The starting design is a 123-residue nanobody aimed at a HicA family toxin from a type II toxin-antitoxin system of Actinomycetes.

Target sequence: MDAMTAPAILADQLAERGLHVTNRGDHTVTVINPLRPHVGETVTDQGGRYITDYGYAIGVHGDEQATADRVAYLLGLPRPRLPRQPTHPEVAA

Starting nanobody: QVQLVESGGGLVQAGGSLRLSCAASGRTSSILVMGWFRQAPGKERESVAAISWYGSSTHYADSVKGRFTISRDNSKNTVYLQMNSLKPEDTAVYYCAAGLSTVLDDEPLYDYWGQGTQVTVSS

Predicted starting complex, target first:
Amino acid sequence: MDAMTAPAILADQLAERGLHVTNRGDHTVTVINPLRPHVGETVTDQGGRYITDYGYAIGVHGDEQATADRVAYLLGLPRPRLPRQPTHPEVAA
Amino acid sequence: QVQLVESGGGLVQAGGSLRLSCAASGRTSSILVMGWFRQAPGKERESVAAISWYGSSTHYADSVKGRFTISRDNSKNTVYLQMNSLKPEDTAVYYCAAGLSTVLDDEPLYDYWGQGTQVTVSS
Repeated sequence: MDAMTAPAILADQLAERGLHVTNRGDHTVTVINPLRPHVGETVTDQGGRYITDYGYAIGVHGDEQATADRVAYLLGLPRPRLPRQPTHPEVAA
Repeated sequence: QVQLVESGGGLVQAGGSLRLSCAASGRTSSILVMGWFRQAPGKERESVAAISWYGSSTHYADSVKGRFTISRDNSKNTVYLQMNSLKPEDTAVYYCAAGLSTVLDDEPLYDYWGQGTQVTVSS
């Protein structure tokens, strides 16, 4: 039961940060930043870990808040207490 | 793969209350949100209330805030809409919907829909 709900727990944490998450089934969610919708992540809960579609473990089951922070950062949201100022303006695509 | 069955609609006098229920069956483990929409004759369907299935987030239309309460019972795969202080303007067909996305108030992102239940509020 917990393994079947783990991607949903992560999805809720990501949604709290303003991301849009879709459950794709098979323990997999896709995540987009609605302000940069052509950039996304696909995350699968596999073996107690959250794995990106390029094979990196971005978090662990039970640590969904920290995992959500890392995903949000990859999708262009600032991490708490990590202000980032670009040296050149960049137009969001 | 998900079926939604609404119940609890009917005719009620203005100022009255109704409680709508929506039971989900099938592959319900994929659901991330459930909500209620309504459509009055000649009007576009609008979001009324929605709730995240596993978190604590809710959404209410401005026209129903303070009068309607959405809740859920995950053990019964059921969402409820308690409608208090009903007005004739609340007359509509109310649809239960379930989504595989975390967005609460955007109708195109709801994947499964019930057949609707009529709520009629007489003045």

Numbering runs sequentially along each chain. In CDR1, the nanobody's S30 and L32 reach target N23, and L32 also meets the target helix, as does Y54 of CDR2. CDR3 residues 100 to 103 lie along the target strand from H20 to N23. Every structure and binding effect here is a computed estimate, plausible but unmeasured. Swaps are always in the nanobody.

## Mutant 1

Q: The backbones of S30 and L100 hydrogen-bond to target N23. What happens with S to I at position 30 and L to N at position 100?

A: The predicted effect is positive, making this the current lead. I30 rests against N23 in place of its hydrogen bond, while N100 keeps the backbone pairing and adds a bond to N23's backbone. A polar side chain may suit this exposed strand edge, though either swap could be responsible.

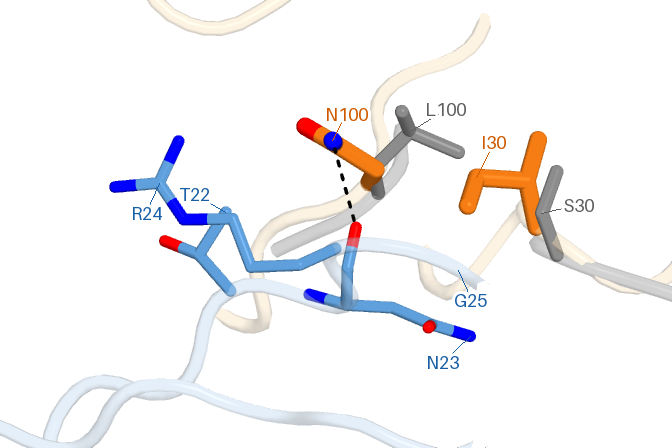
L100N and S30I beside target T22 to G25, with old side chains gray, new ones orange and target residues blue. The close-ups each come from a single predicted structure, whose polar contacts are dashed; the discussion ignores those that don't recur across predictions.

## Mutant 2

Q: S29 bonds through its backbone to target N23; M34 and P108 have no lasting contact. What about S to F at position 29, M to V at 34 and P to G at 108?

A: The modelled interaction gets stronger, and all three swaps stay. F29 keeps the bond and meets target M4, plausibly a useful hydrophobic pairing. V34 and G108 remain off the interface. The nanobody's R27 gains a bond to target G25's backbone, while S101 loses one to target V21.

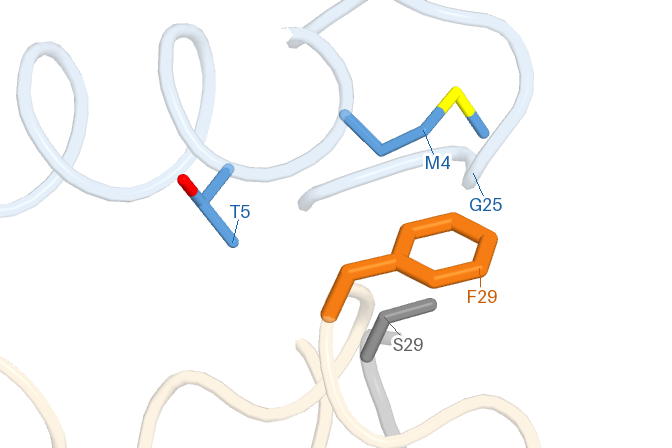
S29F with target M4, T5 and G25.

## Mutant 3

Q: N100 bonds to target N23, while G99 and E107 make no regular contact. How do G to S at position 99, N to Q at 100 and E to I at 107 fare?

A: This mutant scores above the current lead and replaces it. Q100 bonds as N100 did, S99 and I107 stay clear of the target, and F29 loses its bond to N23. The contacts do not explain the gain.

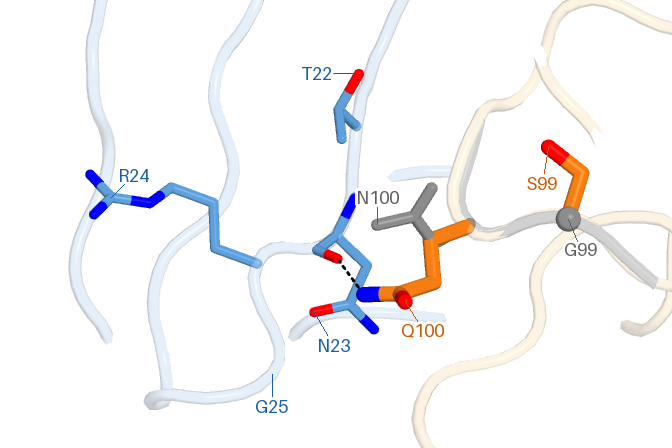
N100Q and G99S near target T22 to G25.

## Mutant 4

Q: F29 touches target M4, L32 meets target A8, A11 and N23, and S101 grazes target V21 and T22. What follows from F to W at position 29, L to N at 32 and S to I at 101?

A: The calculation strongly disfavors it and finds no reliable placement. Putting polar asparagine against the alanines may be costly, as may the added bulk elsewhere.

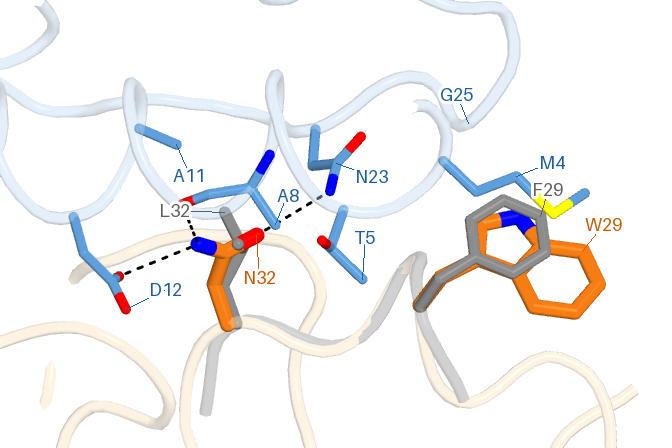
L32N and F29W near target M4, T5, A8, A11 and N23.

## Mutant 5

Q: L32 lies against target A8, A11 and N23, V33 has no lasting contact, and S52 brushes target D12. What of L to V at position 32, V to A at 33 and S to A at 52?

A: It is favored by the calculation and becomes the current lead. V32 retains only A8, A33 stays off the target, and A52 still brushes D12. Smaller side chains might let the loops settle closer, but the contacts show no clear cause.

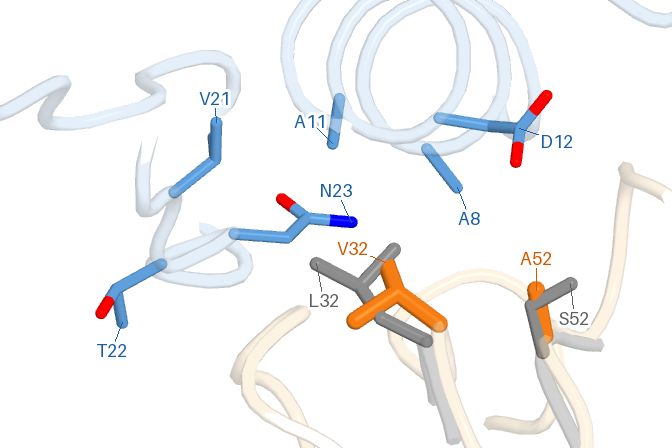
L32V and S52A near target A8, A11, D12 and N23.

## Mutant 6

Q: Y54 covers target T5, A8, I9 and D12. T102 touches target A11, A15 and V21 and bonds to V21's backbone. What do Y to L at position 54 and T to S at 102 do?

A: The predicted effect is negative. L54 loses T5, and S102 loses both alanines despite a new bond to target L19's backbone. CDR1 contacts also rearrange. The ring and threonine's methyl may supply packing that the extra bond cannot replace.

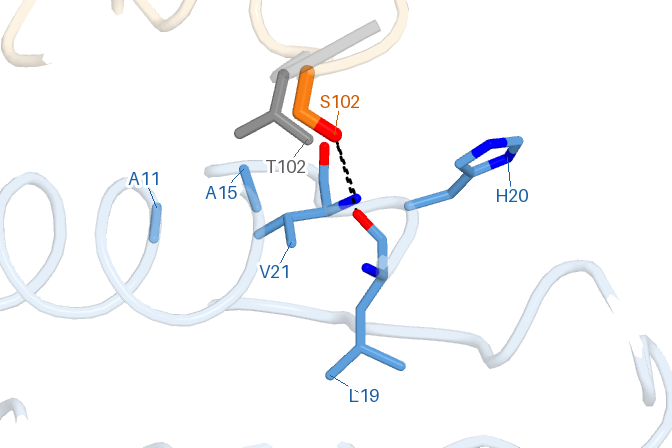
T102S with target A11, A15, L19, H20 and V21.

## Mutant 7

Q: Y54 lies along the target helix, and V103 rests against target H20. How does the design take Y to F at position 54 and V to D at 103?

A: By the model, it is much less likely to bind. F54 loses target D12, and D103 only skims H20. Tyrosine's hydroxyl may suit the aspartate, and a charged group may cover histidine poorly; the two effects are not separated.

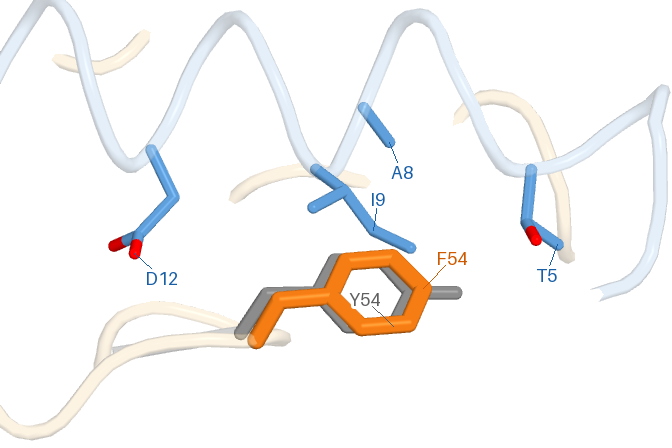
Y54F with target T5, A8, I9 and D12.

## Mutant 8

Q: In the current lead, F29 touches target M4 and T5, A52 brushes target D12, and Q100 bonds to target N23. What about F to S at position 29, A to S at 52 and Q to L at 100?

A: The mutant scores far below the current lead. S29 keeps only M4, S52 still brushes D12, and L100 trades its side-chain bond for packing against N23. V32 also leaves target A8. Less hydrophobic cover and the lost bond could both contribute.

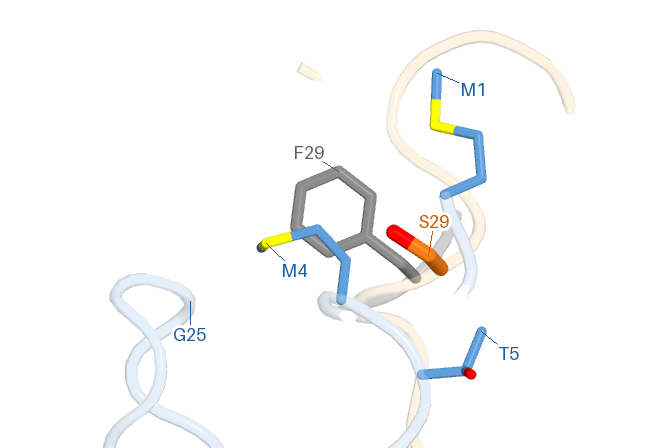
F29S with target M1, M4, T5 and G25.

## Mutant 9

Q: I30 now bonds through its backbone to target N23 and touches target G25, I31 grazes target A8, and T102 sits between helix and strand. What comes of I to S at position 30, I to V at 31 and T to W at 102?

A: The predicted effect is strongly negative, with no dependable docking. Tryptophan is probably too large for threonine's niche, though CDR1 is trimmed too.

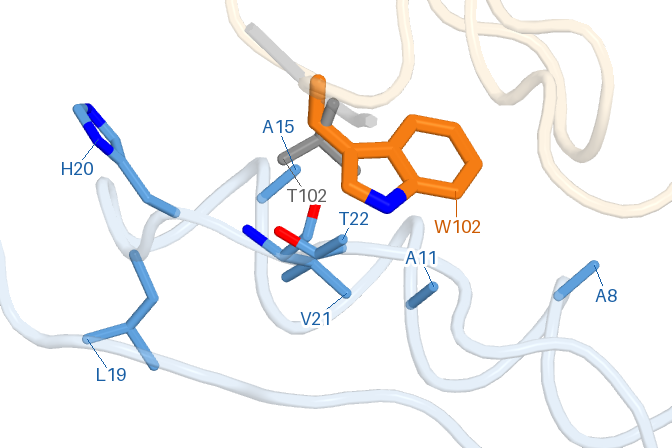
T102W near target A11, A15, L19 and V21.

## Mutant 10

Q: F29 covers target M4 and T5, and Y54 continues along that helix to D12. What happens with F to I at position 29 and Y to M at 54?

A: The modelled interaction gets much weaker, and the placement becomes uncertain. Both replacements are hydrophobic, which suggests that ring shape, or tyrosine's hydroxyl, matters at one or both sites.

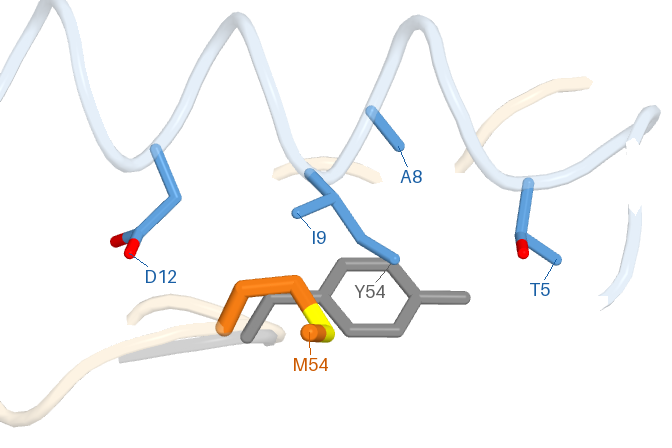
Y54M overlaid on the current lead's pose, with target T5, A8, I9 and D12.

## Mutant 11

Q: R27 bonds to target G25's backbone, I30 contacts target N23 and G25, and G55's backbone bonds to target D12. What of R to P at position 27, I to F at 30 and G to F at 55?

A: This scores far below the current lead, without a trustworthy pose. Proline cannot donate a hydrogen bond, and a ring at 55 may crowd the helix.

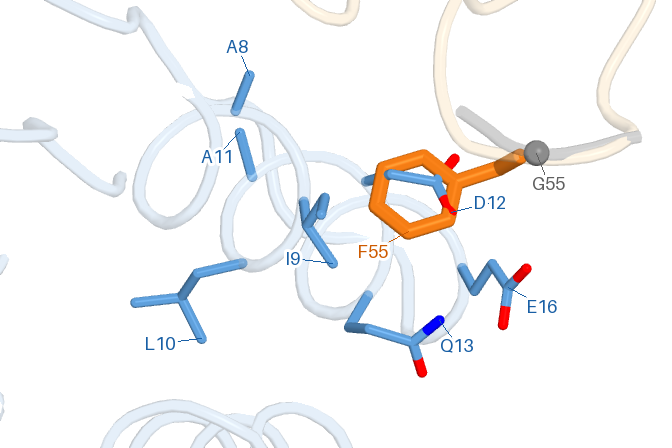
G55F overlaid on the current lead's pose, near target I9, D12, Q13 and E16.

## Mutant 12

Q: A33 and S99 make no regular contact, while V103 touches target H20. How do A to V at position 33, S to G at 99 and V to S at 103 fare?

A: The calculation disfavors them. S103 lets go of H20, although S101 gains a bond to target T22. Lost packing is a plausible cause, but V33 and G99, both off the interface, also undo earlier swaps.

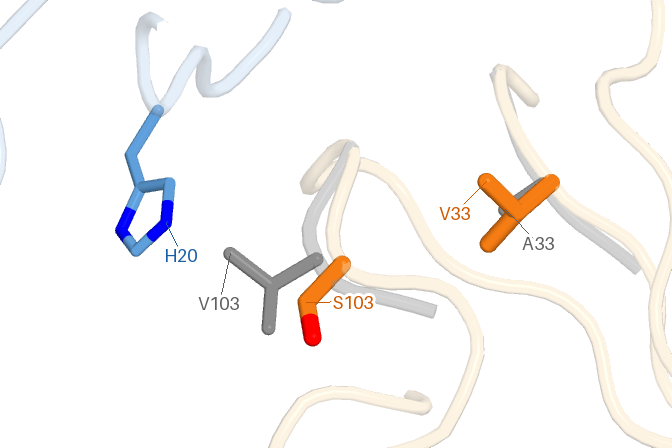
V103S and A33V, with target H20.

## Mutant 13

Q: F29 meets target M4 and T5, Q100 bonds to target N23, and V103 touches target H20. What about F to V at position 29, Q to T at 100 and V to Y at 103?

A: Binding is far less likely by the model, which cannot settle on a pose. Valine and threonine may be too short to stand in for the ring and the amide.

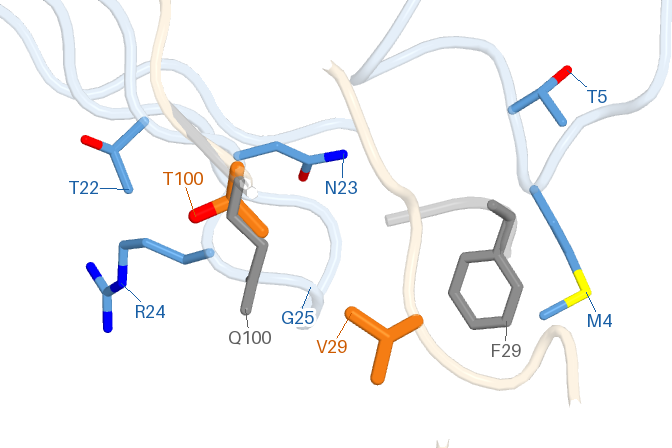
Q100T and F29V overlaid on the current lead's pose, near target M4, T5 and N23.

## Mutant 14

Q: With the same contacts to target M4, T5, N23 and H20 in play, what do F to S at position 29, Q to Y at 100 and V to S at 103 do?

A: The predicted effect is heavily negative, and no convincing complex emerges. The serines probably give up packing at opposite ends of the interface, while tyrosine's share is unclear.

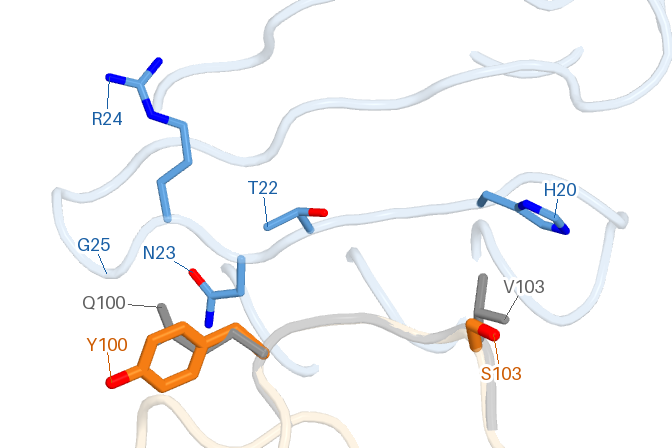
Q100Y and V103S overlaid on the current lead's pose, near target H20 and N23.

## Mutant 15

Q: A52 skims target D12, and Q100 bonds to target N23. What happens with just A to S at position 52 and Q to L at 100?

A: The modelled interaction gets weaker. S52 still skims D12, L100 lacks the side-chain bond, and V32 leaves target A8. Mutant 8 differs only by serine at 29 and falls much further, which points to a real contribution from F29 in the model.

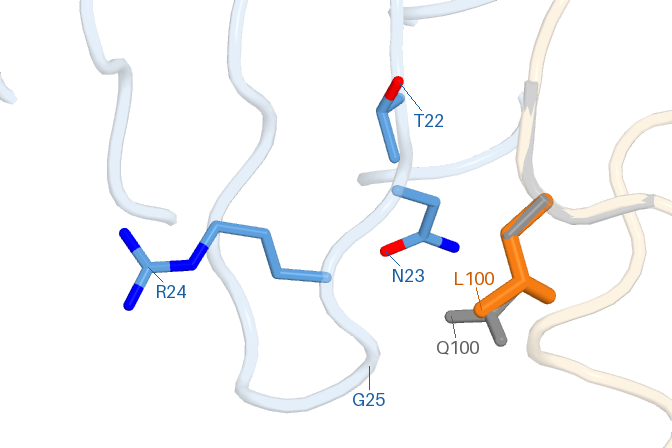
Q100L with target T22 to G25.

## Mutant 16

Q: V32 touches target A8, G55 bonds to target D12, and Q100 bonds to target N23. What of V to I at position 32, G to D at 55 and Q to G at 100?

A: It is strongly disfavored by the calculation, with no reliable pose. Aspartate at 55 may repel D12, and glycine at 100 removes the bonding amide.

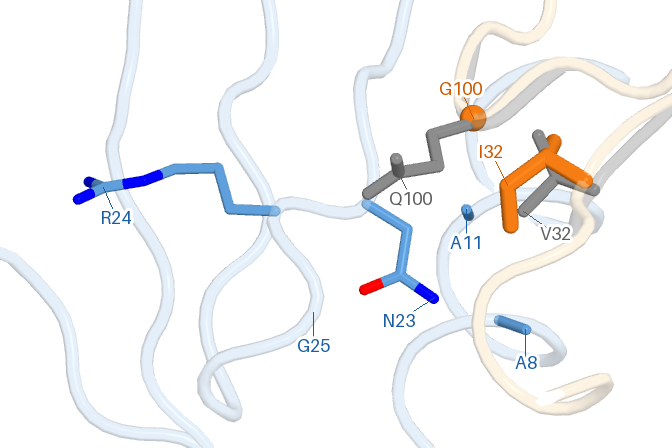
Q100G and V32I overlaid on the current lead's pose, near target A8, A11 and N23.

## Mutant 17

Q: R27, Q100 and T102 bond to the target backbone at G25, N23 and V21, respectively. What follows from R to E at position 27, Q to W at 100 and T to W at 102?

A: The mutant scores far below the current lead and cannot be placed with confidence. Glutamate lacks arginine's donor groups, and the tryptophans may push CDR3 off the strand.

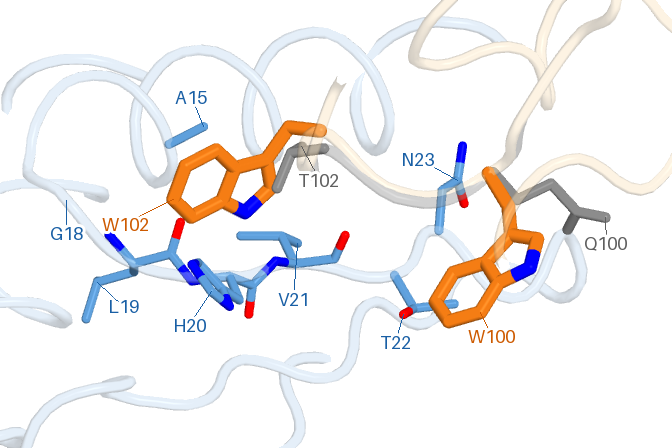
Q100W and T102W overlaid on the current lead's pose, near target A15, V21 and N23.

## Mutant 18

Q: F29 touches target M4 and T5, G55 bonds to target D12, and T102 nestles among target A11, A15 and V21. How about F to L at position 29, G to T at 55 and T to F at 102?

A: The predicted effect is sharply negative, and the docking is doubtful. Crowding at 55 or 102 would fit earlier mutants, as would the loss of the ring at 29.

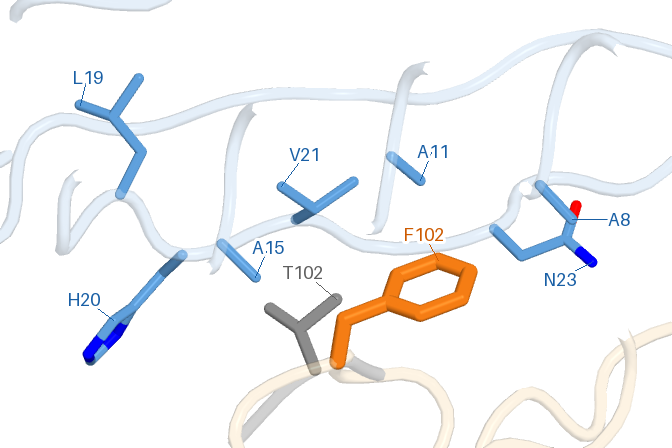
T102F near target A11, A15, L19 and V21.

## Mutant 19

Q: V32 rests against target A8, and Q100 bonds to target N23. What do V to F at position 32 and Q to L at 100 bring?

A: The modelled interaction gets far weaker. F32 reaches target A8, A11, V21, N23 and V29, while L100 keeps only its backbone pairing. The nanobody shifts: Y54 reaches target M4, but F29 leaves it, and R27 and I30 leave target G25. The ring seems to win its contacts by displacing its neighbors.

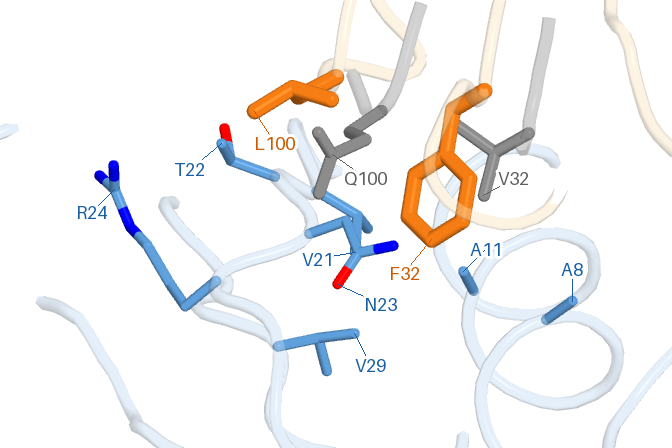
V32F and Q100L near target A8, A11, V21, N23 and V29.

## What the target wants

The best design is mutant 5, which carries the swaps of mutants 1, 2 and 3. It scores far above the start, with a confidently predicted interface.

Final nanobody: QVQLVESGGGLVQAGGSLRLSCAASGRTFIIVAVGWFRQAPGKERESVAAIAWYGSSTHYADSVKGRFTISRDNSKNTVYLQMNSLKPEDTAVYYCAASQSTVLDDIGLYDYWGQGTQVTVSS

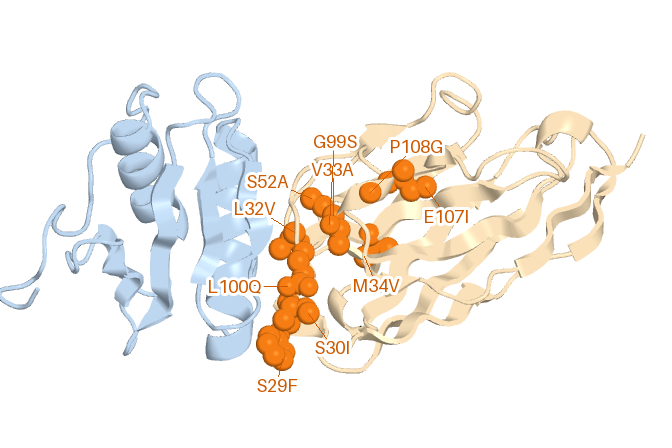
The final complex, with the target pale blue, the nanobody pale orange and side chains that differ from the start as orange spheres.

Along the target strand, the predictions favor CDR3 backbone pairing with V21 and N23. An amide at nanobody position 100 adds a hydrogen bond, threonine at 102 combines bonding with compact packing, and valine at 103 covers target H20. R27 and I30 hold the neighboring loop at target G25.

Along the target helix, they favor phenylalanine at 29 over M4 and T5, a small hydrophobic residue at 32 against A8, tyrosine at 54 spanning T5 to D12, and glycine at 55 beside D12.

Because swaps come in groups, most single-position preferences are inferences. With that caution, the predictions argue against large rings at 32 or 102, any of the side chains tried at 55, small polar residues at 103, and giving up F29, Y54 or the amide at 100.